# A nanobody against a Sphingobacteriaceae PAS domain-containing protein

Target sequence: MSDEKRNTDDHVVSKDIELLKKAMDASISGIIITDNNQPDNPIIYCNAAFEQIAGYSRAEIIGHNCRFLQKDDRNQPARAQLRQDIAAGKNSVIEIRNYRKDGTLFWNELNVSPIRNNSGGVDYFIGVRMT

Starting nanobody (VHH): EVQLLESGGGLVQPGGSLRLSCAASGRTLSNYAMAWFRQAPGKERELVSEITYNGYPFYADSVKGRFTISRDNSKNTLYLQMNSLKPEDTAVYYCNADSNGAGNAGDYWGQGTLVTVSS

Folding the sequences together gives this model.
């Protein structure tokens, strides 16, 4: 492949990545991605809608497990369901009580889906707030 | 089988200090988030402090500046240094270890240790 064709392909790929980022930030639904290859499945990405809903900055969100949104409300059934589904590498649809940085409650209707590698293992989970 | 055992509770005067320990057995918990919760009589259990697997701490507003959470992964042990204790700190303190990553999933609780702050 010539240098000219390779440069064009790199430019096209860069435009596709830019579009995907804009599309994720255009969503009114909060979106997160977690890294299942790191201990405790930390958040590695969140979009603007998630920051706005949660009231935390991206810097406060990245690197943490989603449980921080539950604050001290750790006795809800949805926690066990999510844990089981994530451990099994399955899609999970749950409704869970979450709390903004200022302490206010919001119900988070969350769809969590695995992102698999070519071997079928789960590398990431994507979480999308449905309403 | 994971077991968490809290110790270091007791009776202390206002302004005093205590150090709680939580010894874990049955599994190395270095990949878990660990936390202290407390429950006073007639109240709901509340989060006191949490520490990530790599050592980043979080504190409830009511204990910031007075309590310090730490972990020693080589001893599989969680600590809570409690200074400037107040009567409102009186509670049973529970250790928690939590993870929802594949292969490490778990939510484990100790039986608690009583802290009484009274003159």
């Amino acid at each position: 492949m010539s240098d000219e064709k390779r440069n064009t392909d790199d430019h096209v790929v860069s435009k596709d990545i830019e579009l995907l980022k804009k599309a994720m930030d255009a969503s009114i639904s909060g979106i997160i991605i977690t890294d299942n290859n790191q201990p405790d499945n930390p958040i590695i990405y969140c979009n603007a809608a998630f920051e706005q809903i949660a009231g935390y900055s991206r810097a406060e969100i990245i690197g943490h497990n989603c449980r921080f949104l539950q604050k001290d409300d750790r006795n809800q059934p949805a926690r066990a369901q999510l844990r089981q589904d994530i451990a099994a590498g399955k899609n999970s649809v749950i409704e869970i009580r979450n709390y903004r940085k200022d302490g206010t409650l919001f119900w988070n209707e969350l769809n969590v889906s695995p992102i698999r590698n070519n071997s079928g293992g789960v590398d990431y989970f994507i979480g999308v707030r449905m309403t | 089988e994971v077991q968490l055992l809290e110790s270091g509770g007791g009776l202390v005067q206002p302004g005093g200090s205590l150090r709680l320990s939580c010894a874990a057995s049955g599994r190395t918990l270095s990949n878990y988030a660990m936390a202290w919760f407390r429950q006073a009589p007639g109240k709901e259990r509340e989060l006191v402090s949490e520490i990530t697997y790599n050592g980043y701490p979080f504190y409830a507003d009511s204990v910031k500046g007075r309590f310090t959470i730490s972990r020693d992964n080589s001893k599989n042990t969680l600590y809570l240094q409690m200074n400037s204790l107040k009567p409102e700190d009186t509670a049973v303190y529970y250790c928690n270890a939590d993870s929802n990553g594949a292969g490490n999933a778990g939510d484990y609780w100790g039986q608690g240790t009583l802290v009484t702050v009274s003159s």

The site combines the target's helical arginines R67, R79 and R83 with loops carrying N36 to N41, H64, N65, D72 and R74. The nanobody's CDR3 initially faces the three arginines, N36 and N65. Its CDR1 and CDR2 meet P39, CDR2 also reaches H64, and the framework rests near D72 and R74. Residues are numbered sequentially along each chain, not by an antibody scheme.

Every structure here, and every gain, loss or tie, is computed rather than measured. Each step makes one change to the incumbent, the best nanobody so far.

## Along CDR3

What happens with G101S, in the middle of CDR3?

Prediction: The change is tolerated, with no real shift in rank. Glycine only grazes the target's N36 and N41, whereas serine rests against N41. The binder's N100 adds a backbone hydrogen bond to N41, and its A102 meets target F125. These additions bring no clear benefit, so G101 stays.

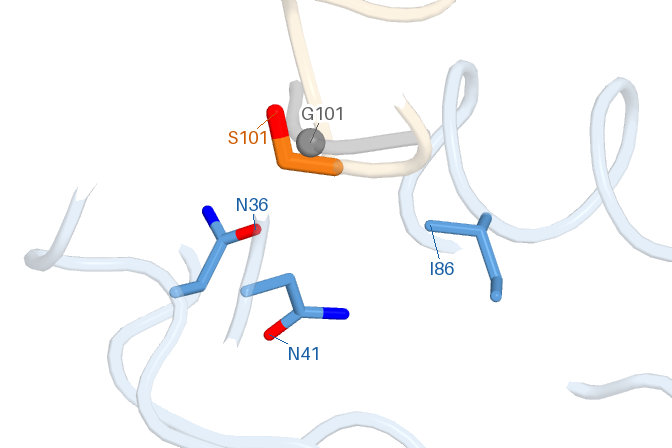
G101S beside target N36, N41 and I86, with the old side chain gray, the new one orange and target residues blue. Only one of the repeated predictions is pictured each time, with dashes for its possible hydrogen bonds; the text counts only contacts that most of the models share.

How does N100R fare next door?

Prediction: It ranks far lower. The original asparagine hydrogen-bonds to target N65, but with arginine no reliable binding pose emerges. A long, positive side chain may be hard to house in a site already rich in arginine. The starting design remains the incumbent.

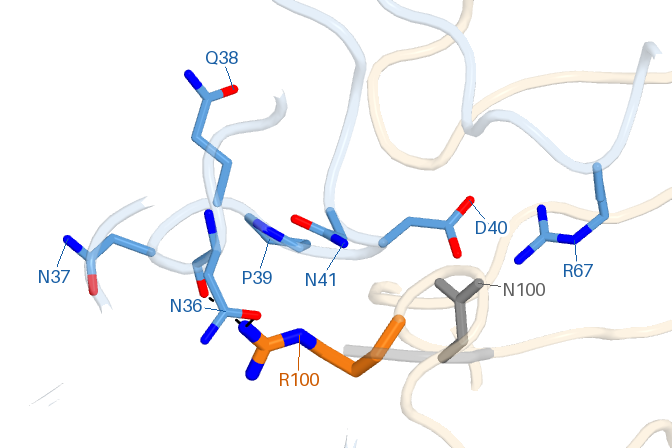
N100R with target N36 through N41 and R67.

What about G106I, later in the loop?

Prediction: Isoleucine is advantageous and joins the incumbent. Where glycine hardly reaches target R83, I106 makes a backbone hydrogen bond to it. The binder's N100 gains bonds involving target N65 and the R83 backbone, and A102 settles against target V122. Some contacts go, including the backbone bond from binder D98 to target R67. Because the new bond at 106 uses the main chain, isoleucine may act by restricting the loop's shape.

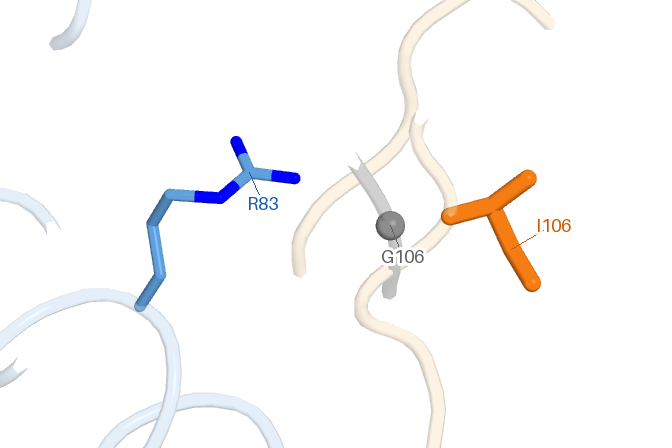
G106I next to target R83.

How does N100L compare with this incumbent?

Prediction: It ranks lower and is dropped. N100 now bonds through its backbone to target D40 and N65, and through its side chain to the backbone of R83. Leucine keeps the D40 bond and the packing against R83 and I86, but loses the other two bonds. Similar bulk apparently cannot replace the amide.

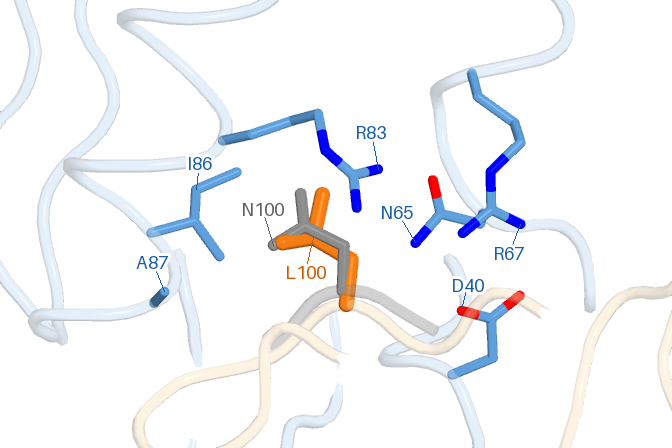
N100L among target D40, N65, R83 and I86.

## CDR3 at the target's arginines

What does D98N do?

Prediction: The change is severely damaging. The binder's D98 forms salt bridges with target R67, R79 and R83, and with asparagine the complex cannot be modelled with confidence. The two side chains have nearly the same shape, which suggests that the negative charge matters. D98 is retained.

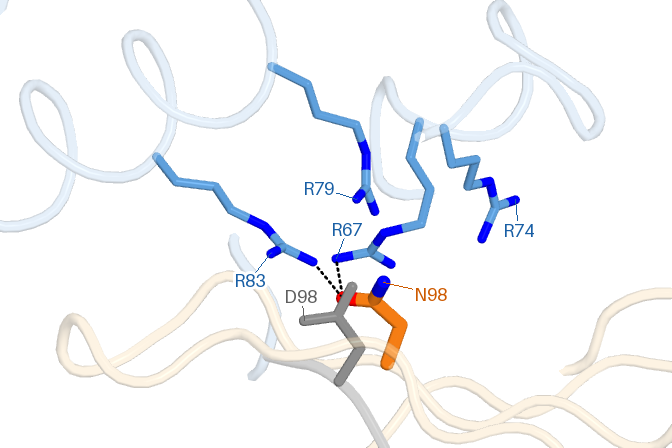
D98N with target R67, R74, R79 and R83.

And D98Y, at the same position?

Prediction: Tyrosine also ranks far below the incumbent, with no dependable pose. An aromatic ring can stack against arginine, but it cannot supply the aspartate's three salt bridges, and it probably needs more room.

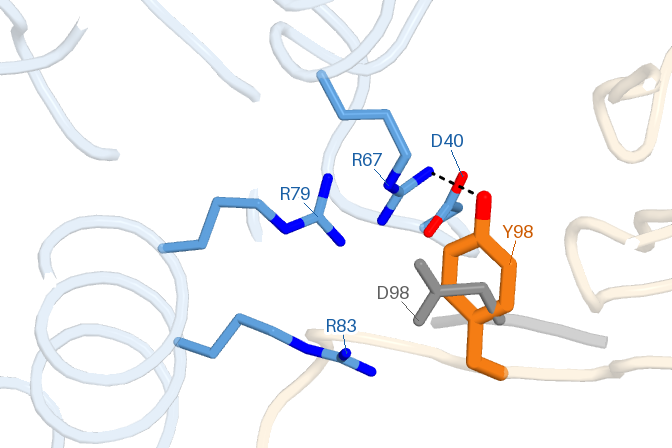
D98Y with target D40, R67, R79 and R83.

## The CDR3 tip and CDR2

How does the tip of CDR3 respond to A102T?

Prediction: The design ranks much lower, so alanine stays. A102 makes a backbone hydrogen bond to target N36 and nestles against V122 and F125. The threonine variant has no trustworthy pose to inspect, but a larger, branched, polar side chain plausibly fits poorly against this hydrophobic patch.

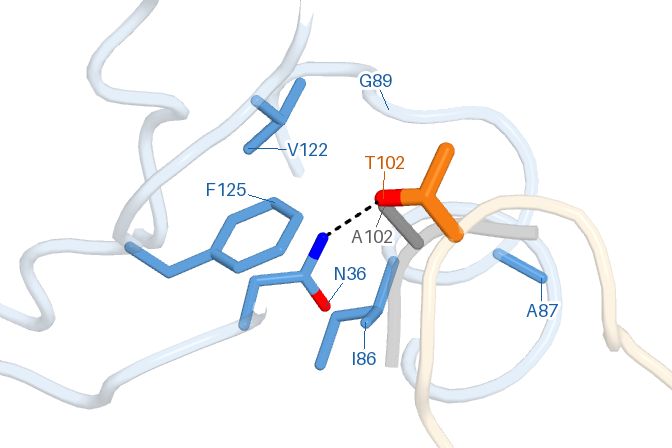
A102T near target N36, V122 and F125.

What follows from T52S, in CDR2?

Prediction: The change is neutral, and the incumbent stands. Threonine and serine both only brush target G63 and H64, so the missing methyl group seems to matter little. Elsewhere, binder F37, E50 and F58 pick up packing against target R74, R67 and F68 respectively, without lifting the rank.

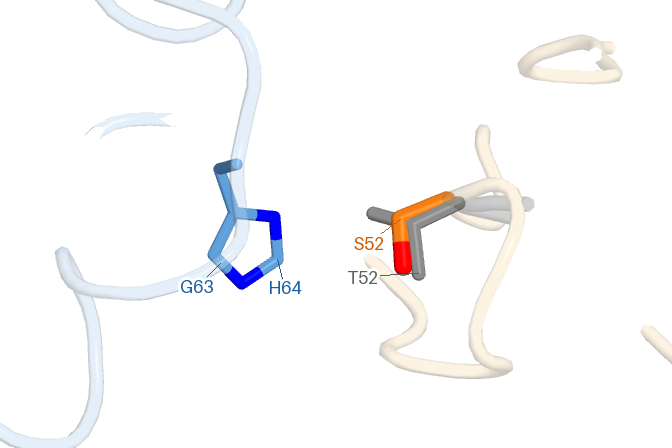
T52S beside target G63 and H64.

## The end and middle of CDR3

What is the effect of D107E?

Prediction: This design ranks higher and becomes the incumbent. Although D107 starts out paired with target R79 and R83, by this step it has only a marginal contact with R83. Glutamate forms a salt bridge with R79, probably because its extra methylene carries the charge far enough. The binder also gains a backbone hydrogen bond from framework L47 to target D72, and its A105 rests on R83.

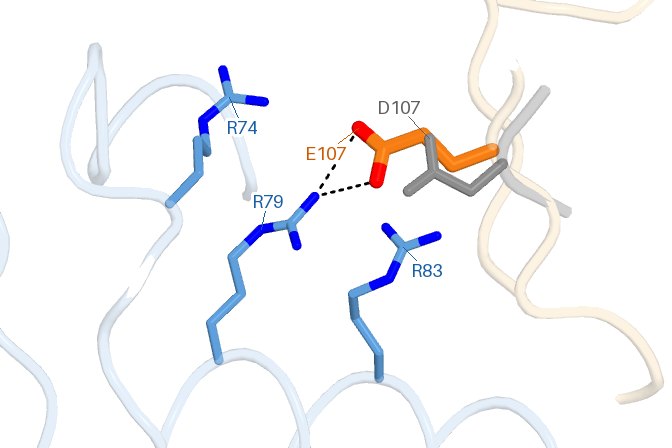
D107E with target R74, R79 and R83.

How does the interface take N100Y?

Prediction: Tyrosine is strongly damaging and is not kept. It lies against target N65, R83 and I86 and preserves the backbone bond to D40, but the bonds to N65 and the R83 backbone disappear. So does the bond from binder L47 to target D72. Extra packing seems a poor trade for asparagine's hydrogen bonds.

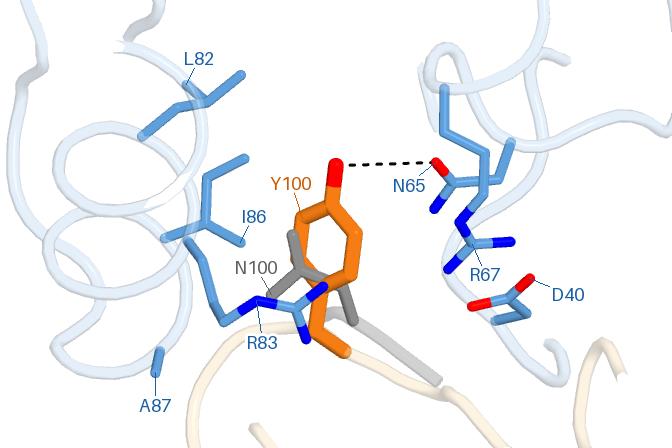
N100Y among target D40, N65, R83 and I86.

What does G101N bring?

Prediction: Asparagine is advantageous and is carried forward. Glycine makes only glancing contacts, while N101 hydrogen-bonds to the backbone of target N36, Q38, D40 and N41, bonds to the N36 side chain, and packs against D40 and N41. The binder's N100 gives up its backbone bond to target N65. An amide both donates and accepts hydrogen bonds, which may let it engage this loop more fully than serine does in the earlier step.

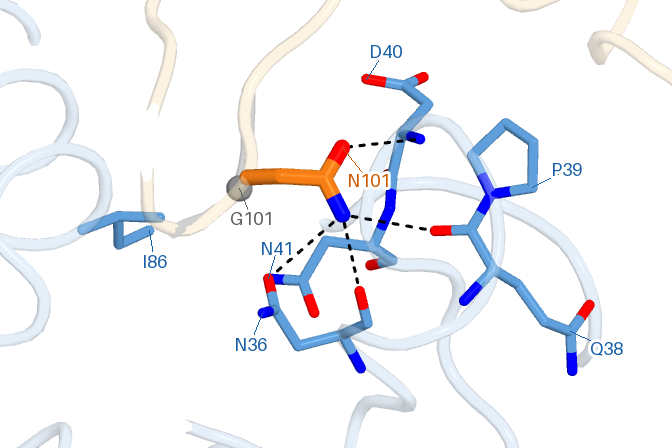
G101N against target N36, Q38, P39, D40 and N41.

## Around the target's R83

Where does D98E leave the design?

Prediction: It ranks far lower, and aspartate stays. Glutamate keeps all three salt bridges, to target R67, R79 and R83, and adds packing against R83. However, binder L47 loses its bond to target D72, and binder A105 leaves R83. The local contacts do not explain so large a drop, though the longer chain may displace the binder. Together with D98N and D98Y, this suggests that both charge and length matter.

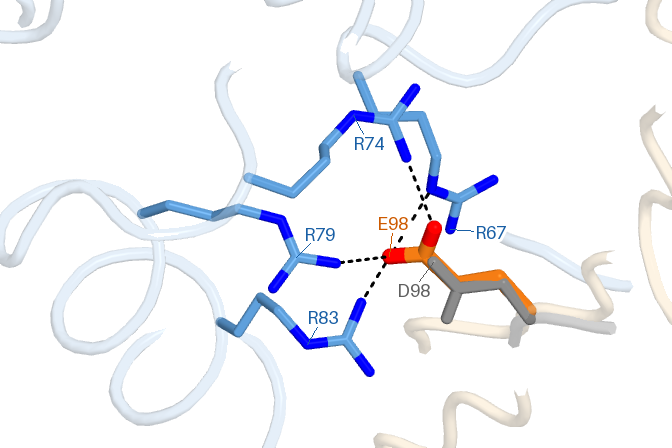
D98E with target R67, R74, R79 and R83.

What comes of A105V?

Prediction: The change is heavily damaging and is discarded. Alanine sits against target R83, whereas valine contacts A87 instead. Binder E50 gains packing on target R67, but the bond from binder L47 to target D72 is lost. The branched side chain may be too wide for alanine's place, shifting the loop along the helix.

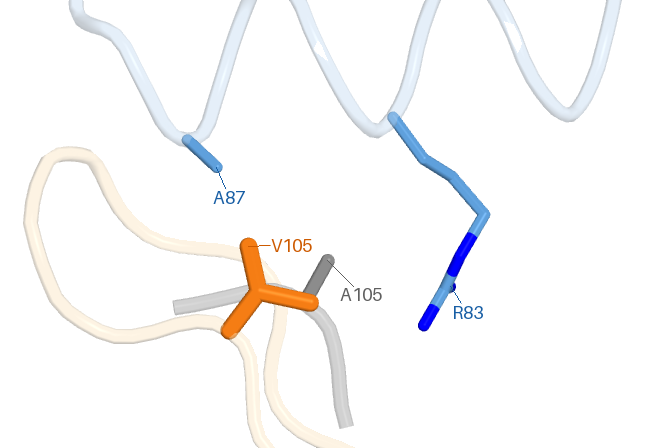
A105V beside target R83 and A87.

How does N100L fare with E107 and N101 present?

Prediction: Leucine again ranks lower, so N100 remains. The backbone bond to target D40 and the packing against R83 and I86 survive, but the side-chain bond to the R83 backbone does not. Binder N101 and A105 also lose packing on target N41 and R83 respectively. Seeing the R83 bond vanish in both backgrounds strengthens the inference that it matters.

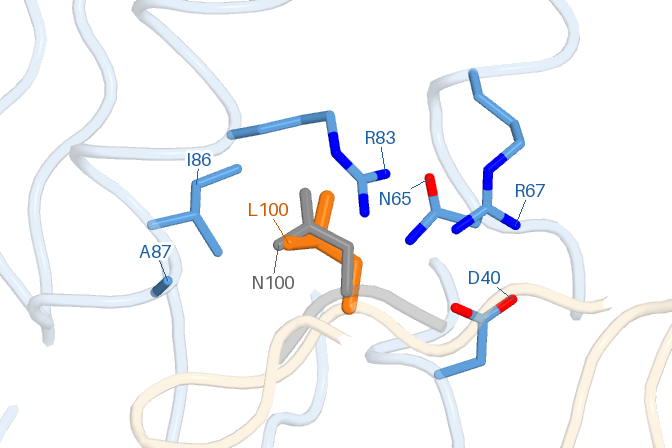
N100L with target D40, R67, R83 and I86.

## Facing the target's N36 to N41 loop

What does N101Q do to the neighboring position?

Prediction: Glutamine is tolerated, ranking about level with the incumbent, which keeps N101. It still bonds to the backbone of target N36, Q38 and D40 and packs against P39 and N41. The bonds to the N41 backbone and N36 side chain go, while binder N100 regains its backbone bond to target N65. This loop seems to accept an amide of either length.

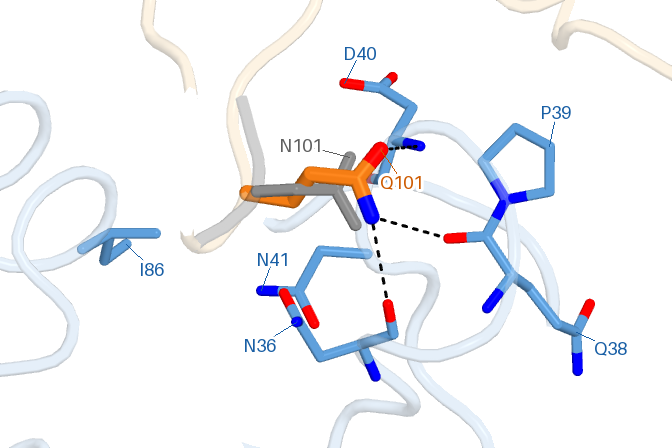
N101Q against target N36, Q38, P39, D40 and N41.

What about S99D?

Prediction: The change is damaging, and serine stays. S99 scarcely contacts target D40, R67 and R83. Aspartate gains a hydrogen bond to the D40 backbone, but its negative charge lies close to that of D40, as now does that of binder D98. Binder N101 loses its bond to the target's N36 backbone, and binder N100 and L47 each lose a contact. Repulsion probably outweighs the new bond.

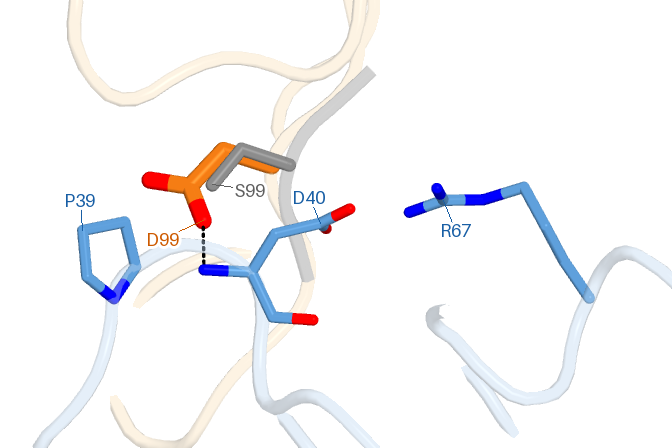
S99D near target P39, D40 and R67.

How does N100Q perform?

Prediction: It ranks far below the incumbent. Glutamine makes backbone bonds to target D40 and N41 and lies against R67 and R83, but loses asparagine's bond to the R83 backbone and its packing on I86. The bond from binder L47 to target D72 also goes. Unlike position 101, this one seems to need the shorter amide.

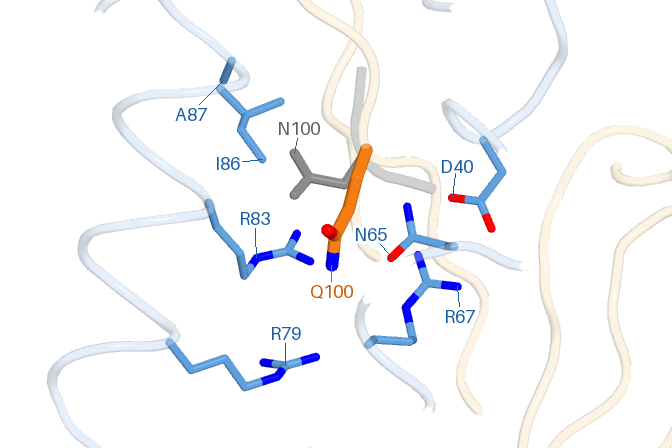
N100Q with target D40, R67, R83 and I86.

## The whole interface

The best design carries G106I, D107E and G101N. It ranks far higher than the start, and its interface is predicted with confidence.

Final sequence: EVQLLESGGGLVQPGGSLRLSCAASGRTLSNYAMAWFRQAPGKERELVSEITYNGYPFYADSVKGRFTISRDNSKNTLYLQMNSLKPEDTAVYYCNADSNNAGNAIEYWGQGTLVTVSS

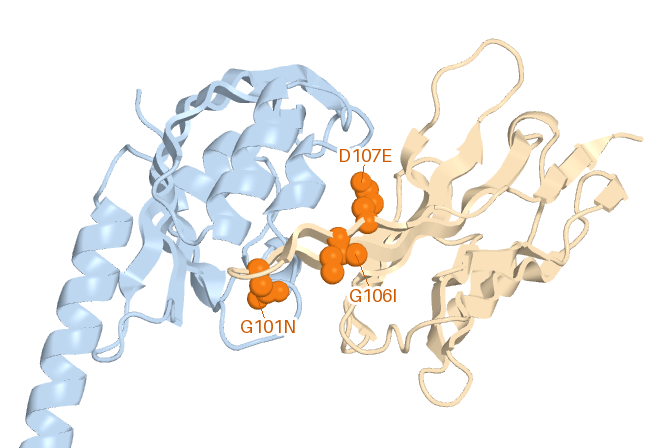
The final complex, with the target pale blue, the binder pale orange and side chains that differ from the start as orange spheres.

What does this target want from a binder?

The predictions favor a CDR3 that pairs acids with the target's arginines and amides with its backbone. Aspartate suits binder position 98, between target R67, R79 and R83, while the longer glutamate suits 107, reaching R79. Position 100 favors asparagine, bonded to the target's R83 backbone, over every replacement tried. At 101, asparagine or glutamine engages the target's N36 to N41 loop. Isoleucine is preferred to glycine at 106, perhaps for loop shape. Small alanines suit 102, against target V122 and F125, and 105, against R83.

Outside CDR3, the final model places binder N31 and Y53 on target P39, pairs binder E50 with target R67, and bonds the binder's L47 backbone to target D72. These positions are untested, while 52 accepts serine or threonine.

The predictions argue against removing the charge or lengthening the side chain at 98, replacing N100, putting branched side chains at 102 or 105, and placing an acid at 99 beside the target's D40.